# Fitting a nanobody to a Paraprevotella DUF3791 protein

A binder at this site had to cover nonpolar side chains without stranding the charged groups among them, which are costly to strip of water. The surface belongs to a DUF3791 domain-containing protein from Paraprevotella and is mostly helical. All structures and binding effects described here were inferred by computation, not observed.

Target sequence: MEKYIELSNEEIRLGFVSTCIESVAAALKRPYHEVFLRMKKTGMIRDYIYHCYDALHSDSLENVTAELIGLLKKRGG

Starting nanobody: QVQLVESGGGVVQPGRSLRLSCAASGFTISDYINGWYRQAPGKQRELVASIGPYTGSTNYADSVKGRFTISRDNSKNTMYLQMNSLKPEDTAVYYCATSSLSPRTGGPDEHWGQGTQVTVSS

The two are predicted to dock like this:
């Protein structure tokens, strides 16, 4: 029964956002909540990862993670 | 002032090649995700290719892998799309775009070109 739940496009994008935060946190070796707040303060959550979903989700997670770390450091996060 | 200008579109026969150019002024494209999008009549715009700002990694739609190549020349502030082995289904208006965060406001910082027509027909 649970296998037939269809996710909305918004839910899919938010799932991708969560995956990106986890990946960045793992790469930086920092707690998830700390990295989430740092990324949120710079606008990366809504206005980069979510907004640019089409360009980001089709790349490898390794590449996306490296791009996000670069952006986070550039924006003082 | 900020501007993206596409060029290089045209009418070609199947199997031929075209190279699209997108010249930017008023900002540095290497700070942004650079991408090419296309829209055929009656269809939604789709991402064709993108190149990342920090690693330079490239990504392609499945329908163009092995045929199209995105590149960037930072000294000319220009991105390119090399389109080889063109097919009739590649017919569309092609747009270049750049995306990042505004350093001033933290909101989206997105720029789009006007579009250039590519038509592949015999």

Numbering runs sequentially along each chain, not by an antibody scheme. Initially, the binder's I33 in CDR1 lay against target Y48, C52, A55 and L56. CDR2 hydrogen-bonded to target E67 and D59, while L101 in CDR3 rested among target G43, M44, D47, Y48 and L71.

## S100→G

The binder's S100, in CDR3, only grazed target D47, Y48, L71 and R75. Replacing it with glycine gave a variant far superior by the score, which became the parent. Glycine itself made little contact, but binder L101 now met target R75, T55 met target A66, and the G56 backbone bonded to target E67. Losses included the salt bridge from binder D31 to target K74. Removing the side chain may have let the loop settle more comfortably.

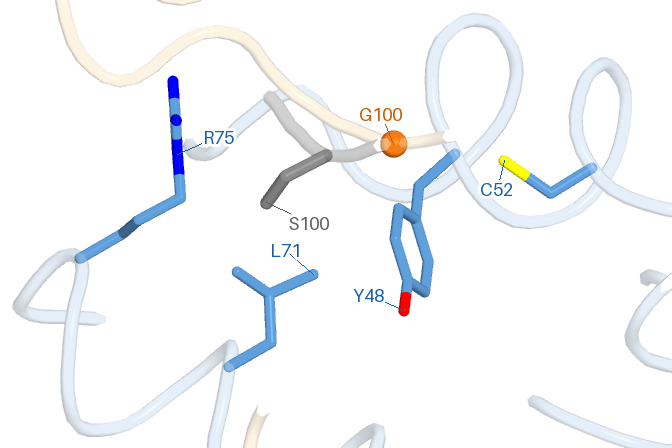
S100→G near target Y48, C52, L71 and R75, with the old side chain gray, the new residue orange and target residues blue. The close-ups each come from a single predicted structure, whose polar contacts are dashed; the text follows the consensus of the predictions, so the two can differ.

## P53→L

In CDR2, P53 brushed target Y48 and E67. The leucine variant was expected to be a weaker binder than the parent. Its backbone bonded to target E67, but binder G56 lost its own bond there, so the larger residue probably disturbed the turn.

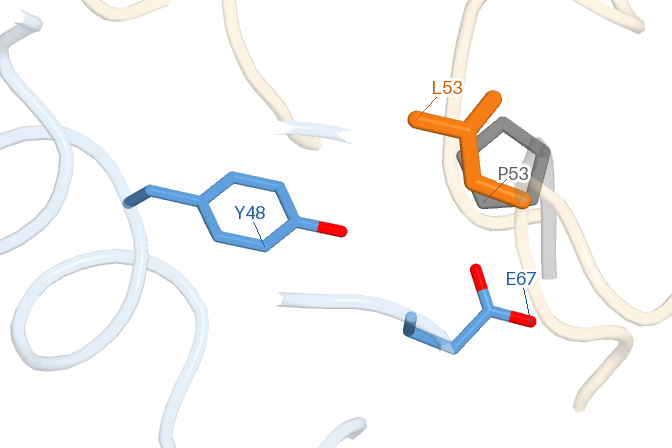
P53→L beside target Y48 and E67.

## I33→T + G56→T + S57→Y + G100→L

Binder I33 covered the patch around target Y48 and L56, G56 bonded to target E67, S57 leaned on target N63, and G100 skimmed target D47, Y48 and C52. This variant was far inferior by the score and could not be placed reliably. Lost nonpolar cover or crowding at the former glycines might explain it, though no mutation was isolated.

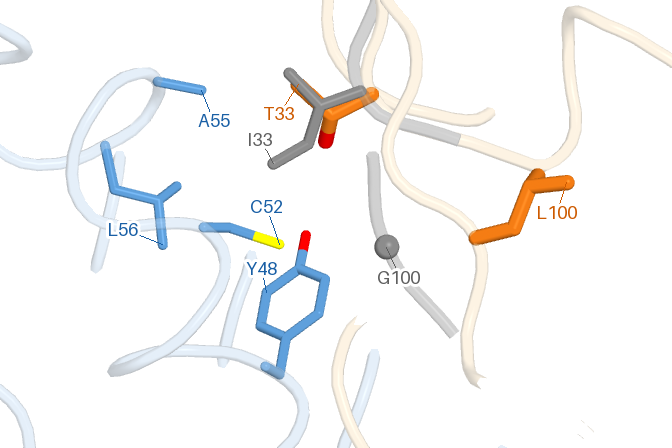
I33→T and G100→L, overlaid on the parent's pose, with target Y48, C52, A55 and L56.

## P53→R

Arginine replaced the proline lying lightly against target Y48 and E67. A much weaker binder was predicted, with no dependable pose. Despite the acid nearby, a long cationic side chain apparently did not suit this turn.

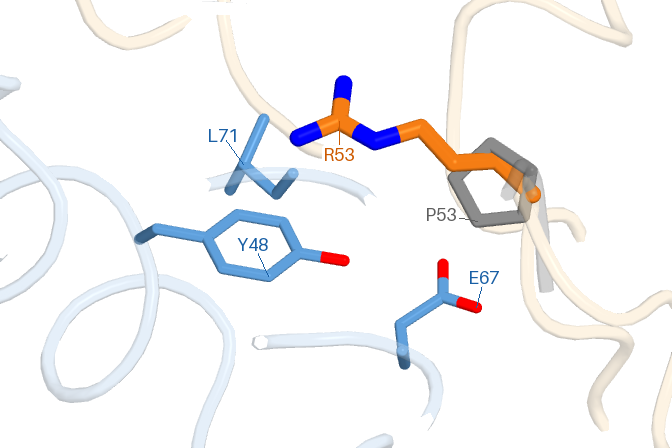
P53→R with target Y48, E67 and L71.

## G52→N + S99→I + L101→R

Binder G52 had marginal contact with target E67, as did S99 with target C52 and A55, while L101 nestled against target D47, Y48, L71 and R75. By the score, the combination was far inferior, and its position on the target was uncertain. Putting a charge in the leucine's partly nonpolar seat was one possible cause.

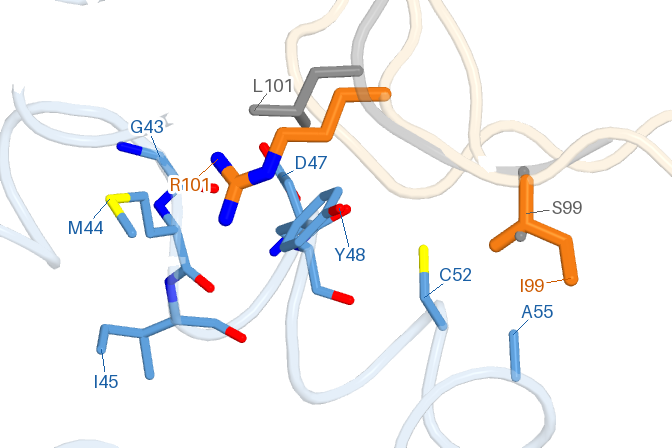
L101→R and S99→I, superimposed on the parent's pose, with target M44, D47, Y48, C52 and A55.

## Y54→I + S99→Y + G106→W

Y54 in CDR2 lay along target E67, G70, L71 and K74. In CDR3, S99 grazed target C52 and A55, and the G106 backbone bonded to target R75. The variant was expected to bind much more weakly. No convincing complex emerged to show which mutation was responsible.

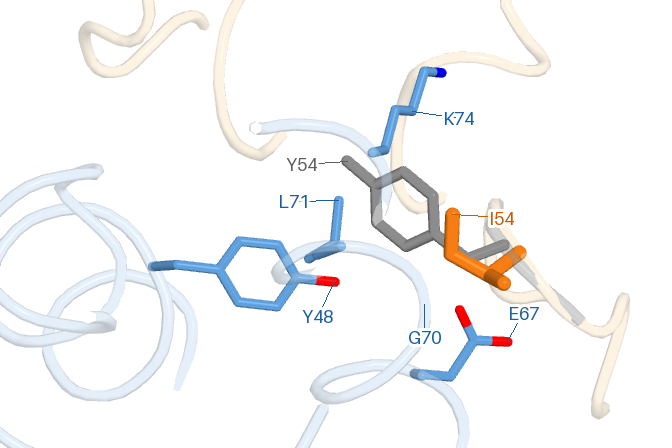
Y54→I with target Y48, E67, G70, L71 and K74.

## S99→Y

Here the serine near target C52 and A55 was mutated alone. The result was far inferior by the score, again without a trustworthy pose. Tyrosine was therefore enough to spoil this parent, perhaps because its ring and hydroxyl together could not be accommodated.

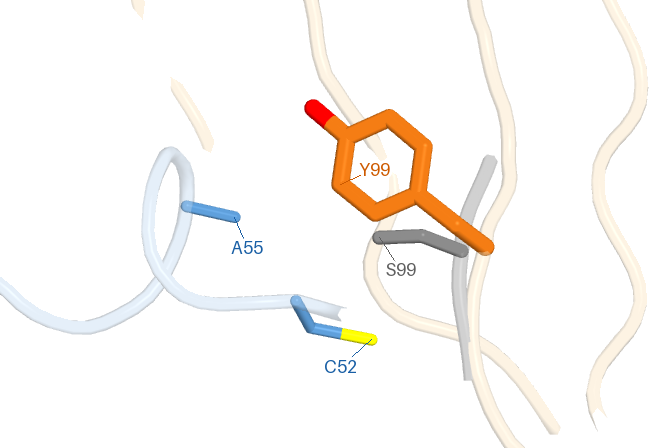
S99→Y beside target C52 and A55.

## G52→L + S102→D + P108→A

G52 in CDR2 scarcely reached target E67. In CDR3, S102 had no steady partner, and P108 rested on target D47 and H51. Expected to be a stronger binder, this variant became the parent. L52 lay against target L56 and E67, D102 brushed target R75, and A108 kept target D47. Binder S57 gained hydrogen bonds to target D59 and N63, although Y54 lost much of its packing. Leucine plausibly filled an empty space, but this comparison could not apportion credit.

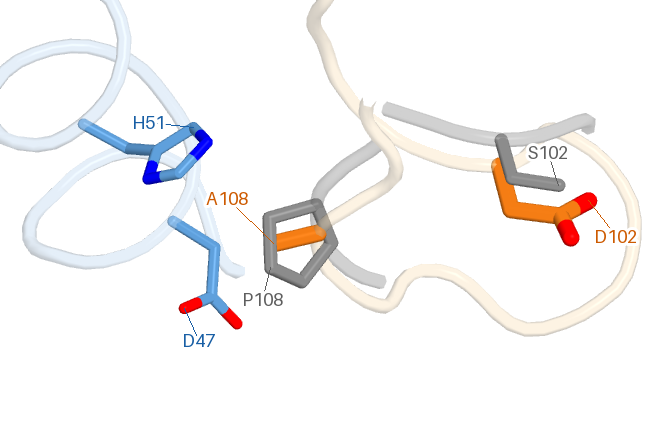
P108→A and S102→D with target D47 and H51.

## L52→F + T55→N + G107→D

Binder L52 touched target L56 and E67, T55 met target A66 and hydrogen-bonded to E67, and G107 skirted target D47. The variant proved far inferior by the score. F52 reached further, to target D59, N63 and V64, and N55 bonded to the backbone of target N63. However, threonine's side-chain bond to target E67 was gone, and D107 sat close to target D47. That loss or the repulsion between acids may have outweighed the added contact.

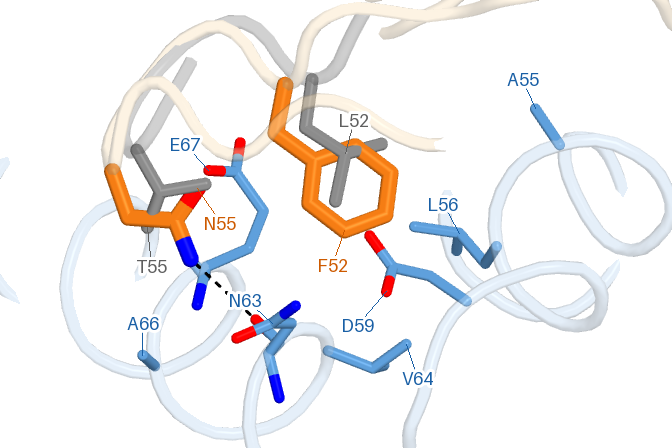
L52→F and T55→N among target L56, D59, N63, V64 and E67.

## L52→Q + N59→D + S99→D + G106→L

Binder L52 lay on target L56 and E67, and N59 engaged target S58 and D59. S99 and G106 made glancing contact with target C52 and R75, respectively. The prediction was for a much weaker binder, with no settled pose. Adding carboxylates against an already acidic surface may have contributed.

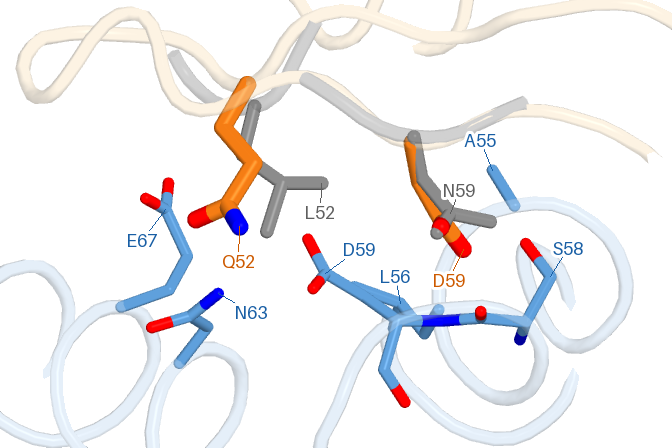
N59→D and L52→Q, overlaid on the parent's pose, with target L56, S58, D59 and E67.

## E110→D

E110 in CDR3 hydrogen-bonded to target H51. The aspartate variant was superior by the score and was carried forward. D110 kept the bond and also pressed against the histidine. Elsewhere, binder D31 regained its salt bridge to target K74 and framework L47 reached target D54, while N59 lost its bonds to target S58. The shorter acid may have allowed a closer approach.

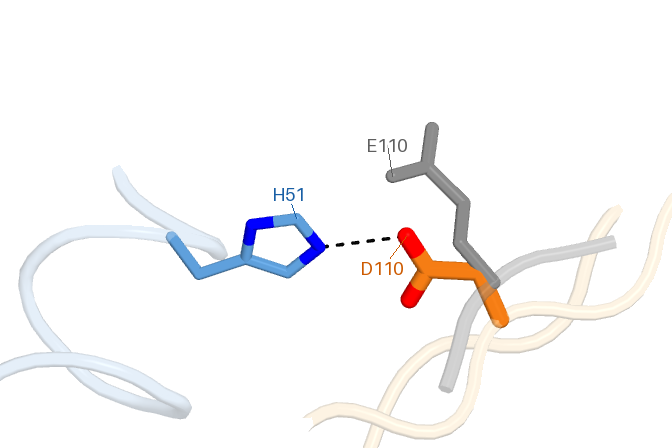
E110→D beside target H51.

## P53→A

In this parent, P53 rested against target E67. Alanine left the score essentially unchanged, and proline was retained. A backbone hydrogen bond to target E67 replaced the packing, suggesting that compactness mattered more here than the ring.

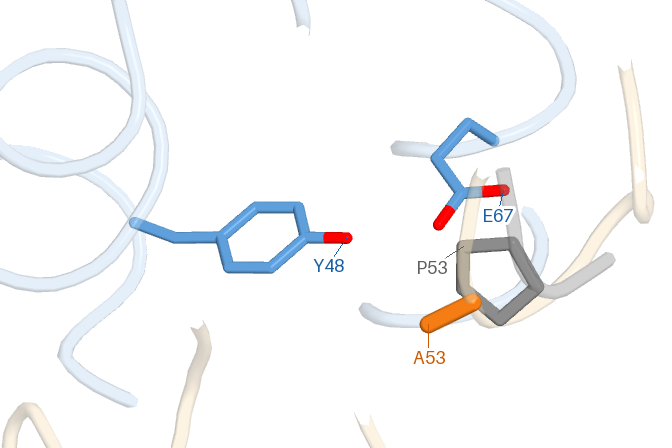
P53→A with target Y48 and E67.

## T28→S + N34→L + Y54→L + S99→F

T28 and N34 in CDR1 had no lasting target contact. Binder Y54 touched target E67 and G70, and S99 just reached target C52. The variant was expected to be a stronger binder and became the parent. F99 packed against target C52, L54 preserved the backbone bond to target E67, and both CDR1 positions stayed out of contact. Phenylalanine may have fitted where tyrosine had not because it lacks the hydroxyl, but the parent and accompanying mutations also differed.

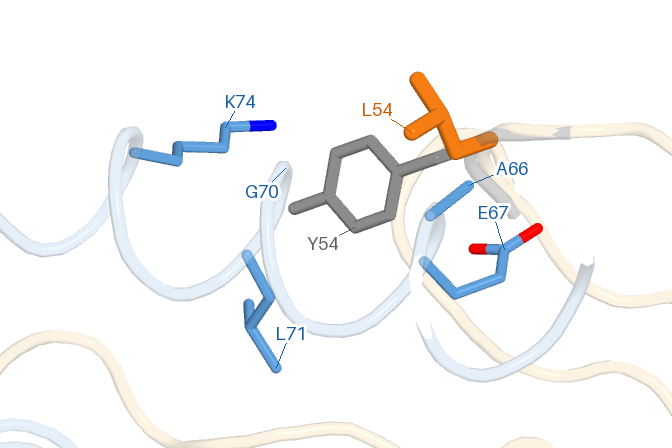
Y54→L with target A66, E67, G70, L71 and K74.

## L52→G

This reversion removed the side chain spanning target L56, D59 and E67. By the score it was far inferior, and no reliable pose remained. Made alone, the mutation showed that this parent depended on L52, probably to fill space beside target L56.

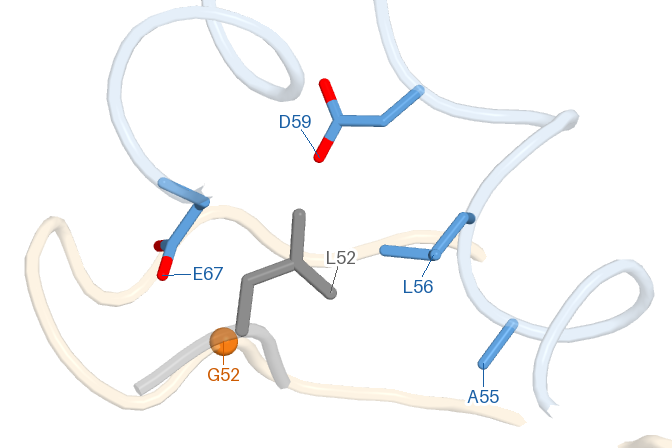
L52→G, placed on the parent's pose, with target A55, L56, D59 and E67.

## L101→W

Binder L101 sat against target G43, M44, D47 and Y48, its backbone bonded to target R75. With tryptophan, a much weaker binder was expected. The indole added target T42, L71 and R75 as packing partners, while both it and binder A108 lost target D47. The contacts did not readily explain so large a drop, though the ring may have strained the loop.

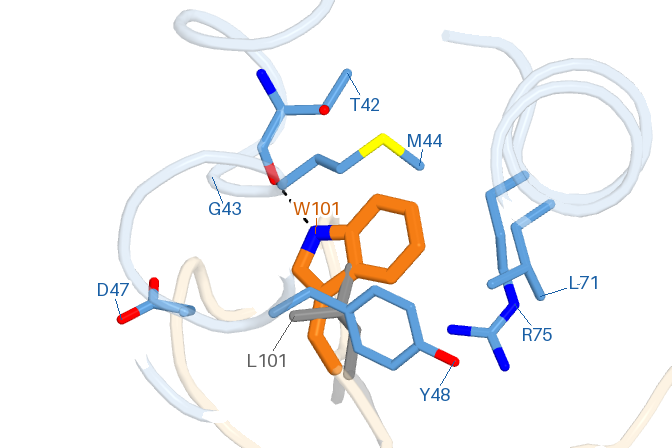
L101→W among target T42, G43, M44, D47, Y48, L71 and R75.

## L54→F + S57→N + D110→H

Binder L54 contacted target E67, S57 hydrogen-bonded to target D59 and N63, and D110 bonded to target H51. This combination was far inferior by the score. F54 spread onto target G70, L71 and K74, but N57 lacked the bond to target D59, and H110 touched target H51 without bonding. The extra packing seemingly did not repay those polar losses.

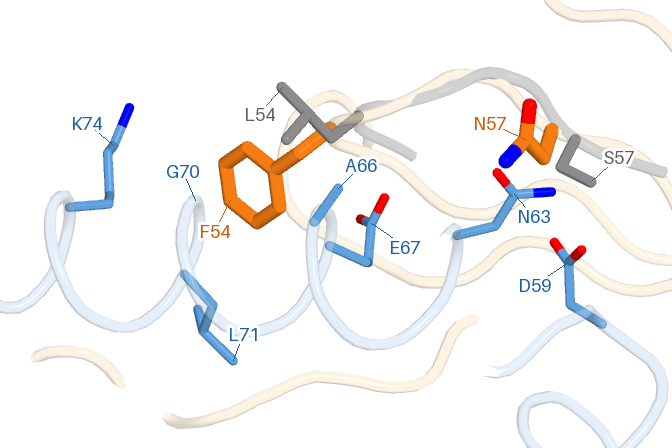
L54→F and S57→N with target D59, N63, E67, G70, L71 and K74.

## The resulting design and what the target favored

The best design combined T28→S + N34→L + G52→L + Y54→L + S99→F + S100→G + S102→D + P108→A + E110→D. It was far superior to the start by the score, with a confidently predicted interface.

Final nanobody: QVQLVESGGGVVQPGRSLRLSCAASGFSISDYILGWYRQAPGKQRELVASILPLTGSTNYADSVKGRFTISRDNSKNTMYLQMNSLKPEDTAVYYCATFGLDPRTGGADDHWGQGTQVTVSS

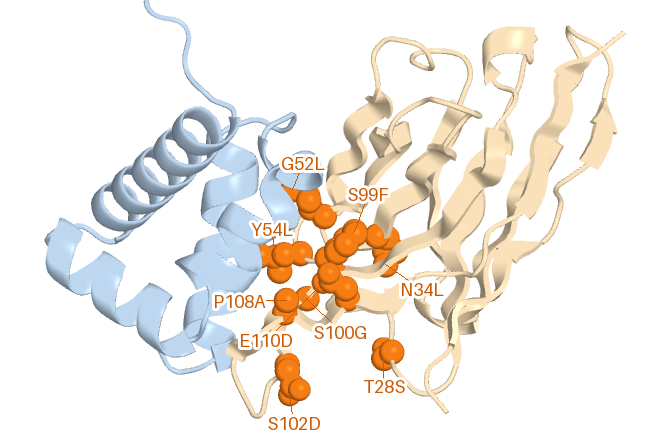
The final complex, with the target pale blue, the binder pale orange and side chains differing from the start as orange spheres.

The predictions favored medium-sized aliphatic side chains on the nonpolar patches: binder I33 over target Y48, C52 and L56, L52 beside target L56, and L101 against target M44 and Y48. They also favored glycine at binder position 100 and proline or alanine at 53. Binder F99 covered target C52, though its benefit was never isolated.

Around these, the preferred polar contacts came from short side chains and backbone. Binder T55 and the CDR2 backbone held target E67, S57 bonded to target D59 and N63, D110 to target H51, and D31 paired with target K74.

The predictions argued against long residues at binder position 53, tyrosine at 99, tryptophan at 101 and removal of L52. Less certainly, they disfavored new acids facing target D47 or D59. Larger aromatic rings repeatedly touched more of the target in variants expected to bind more weakly, so added contact alone was a poor guide.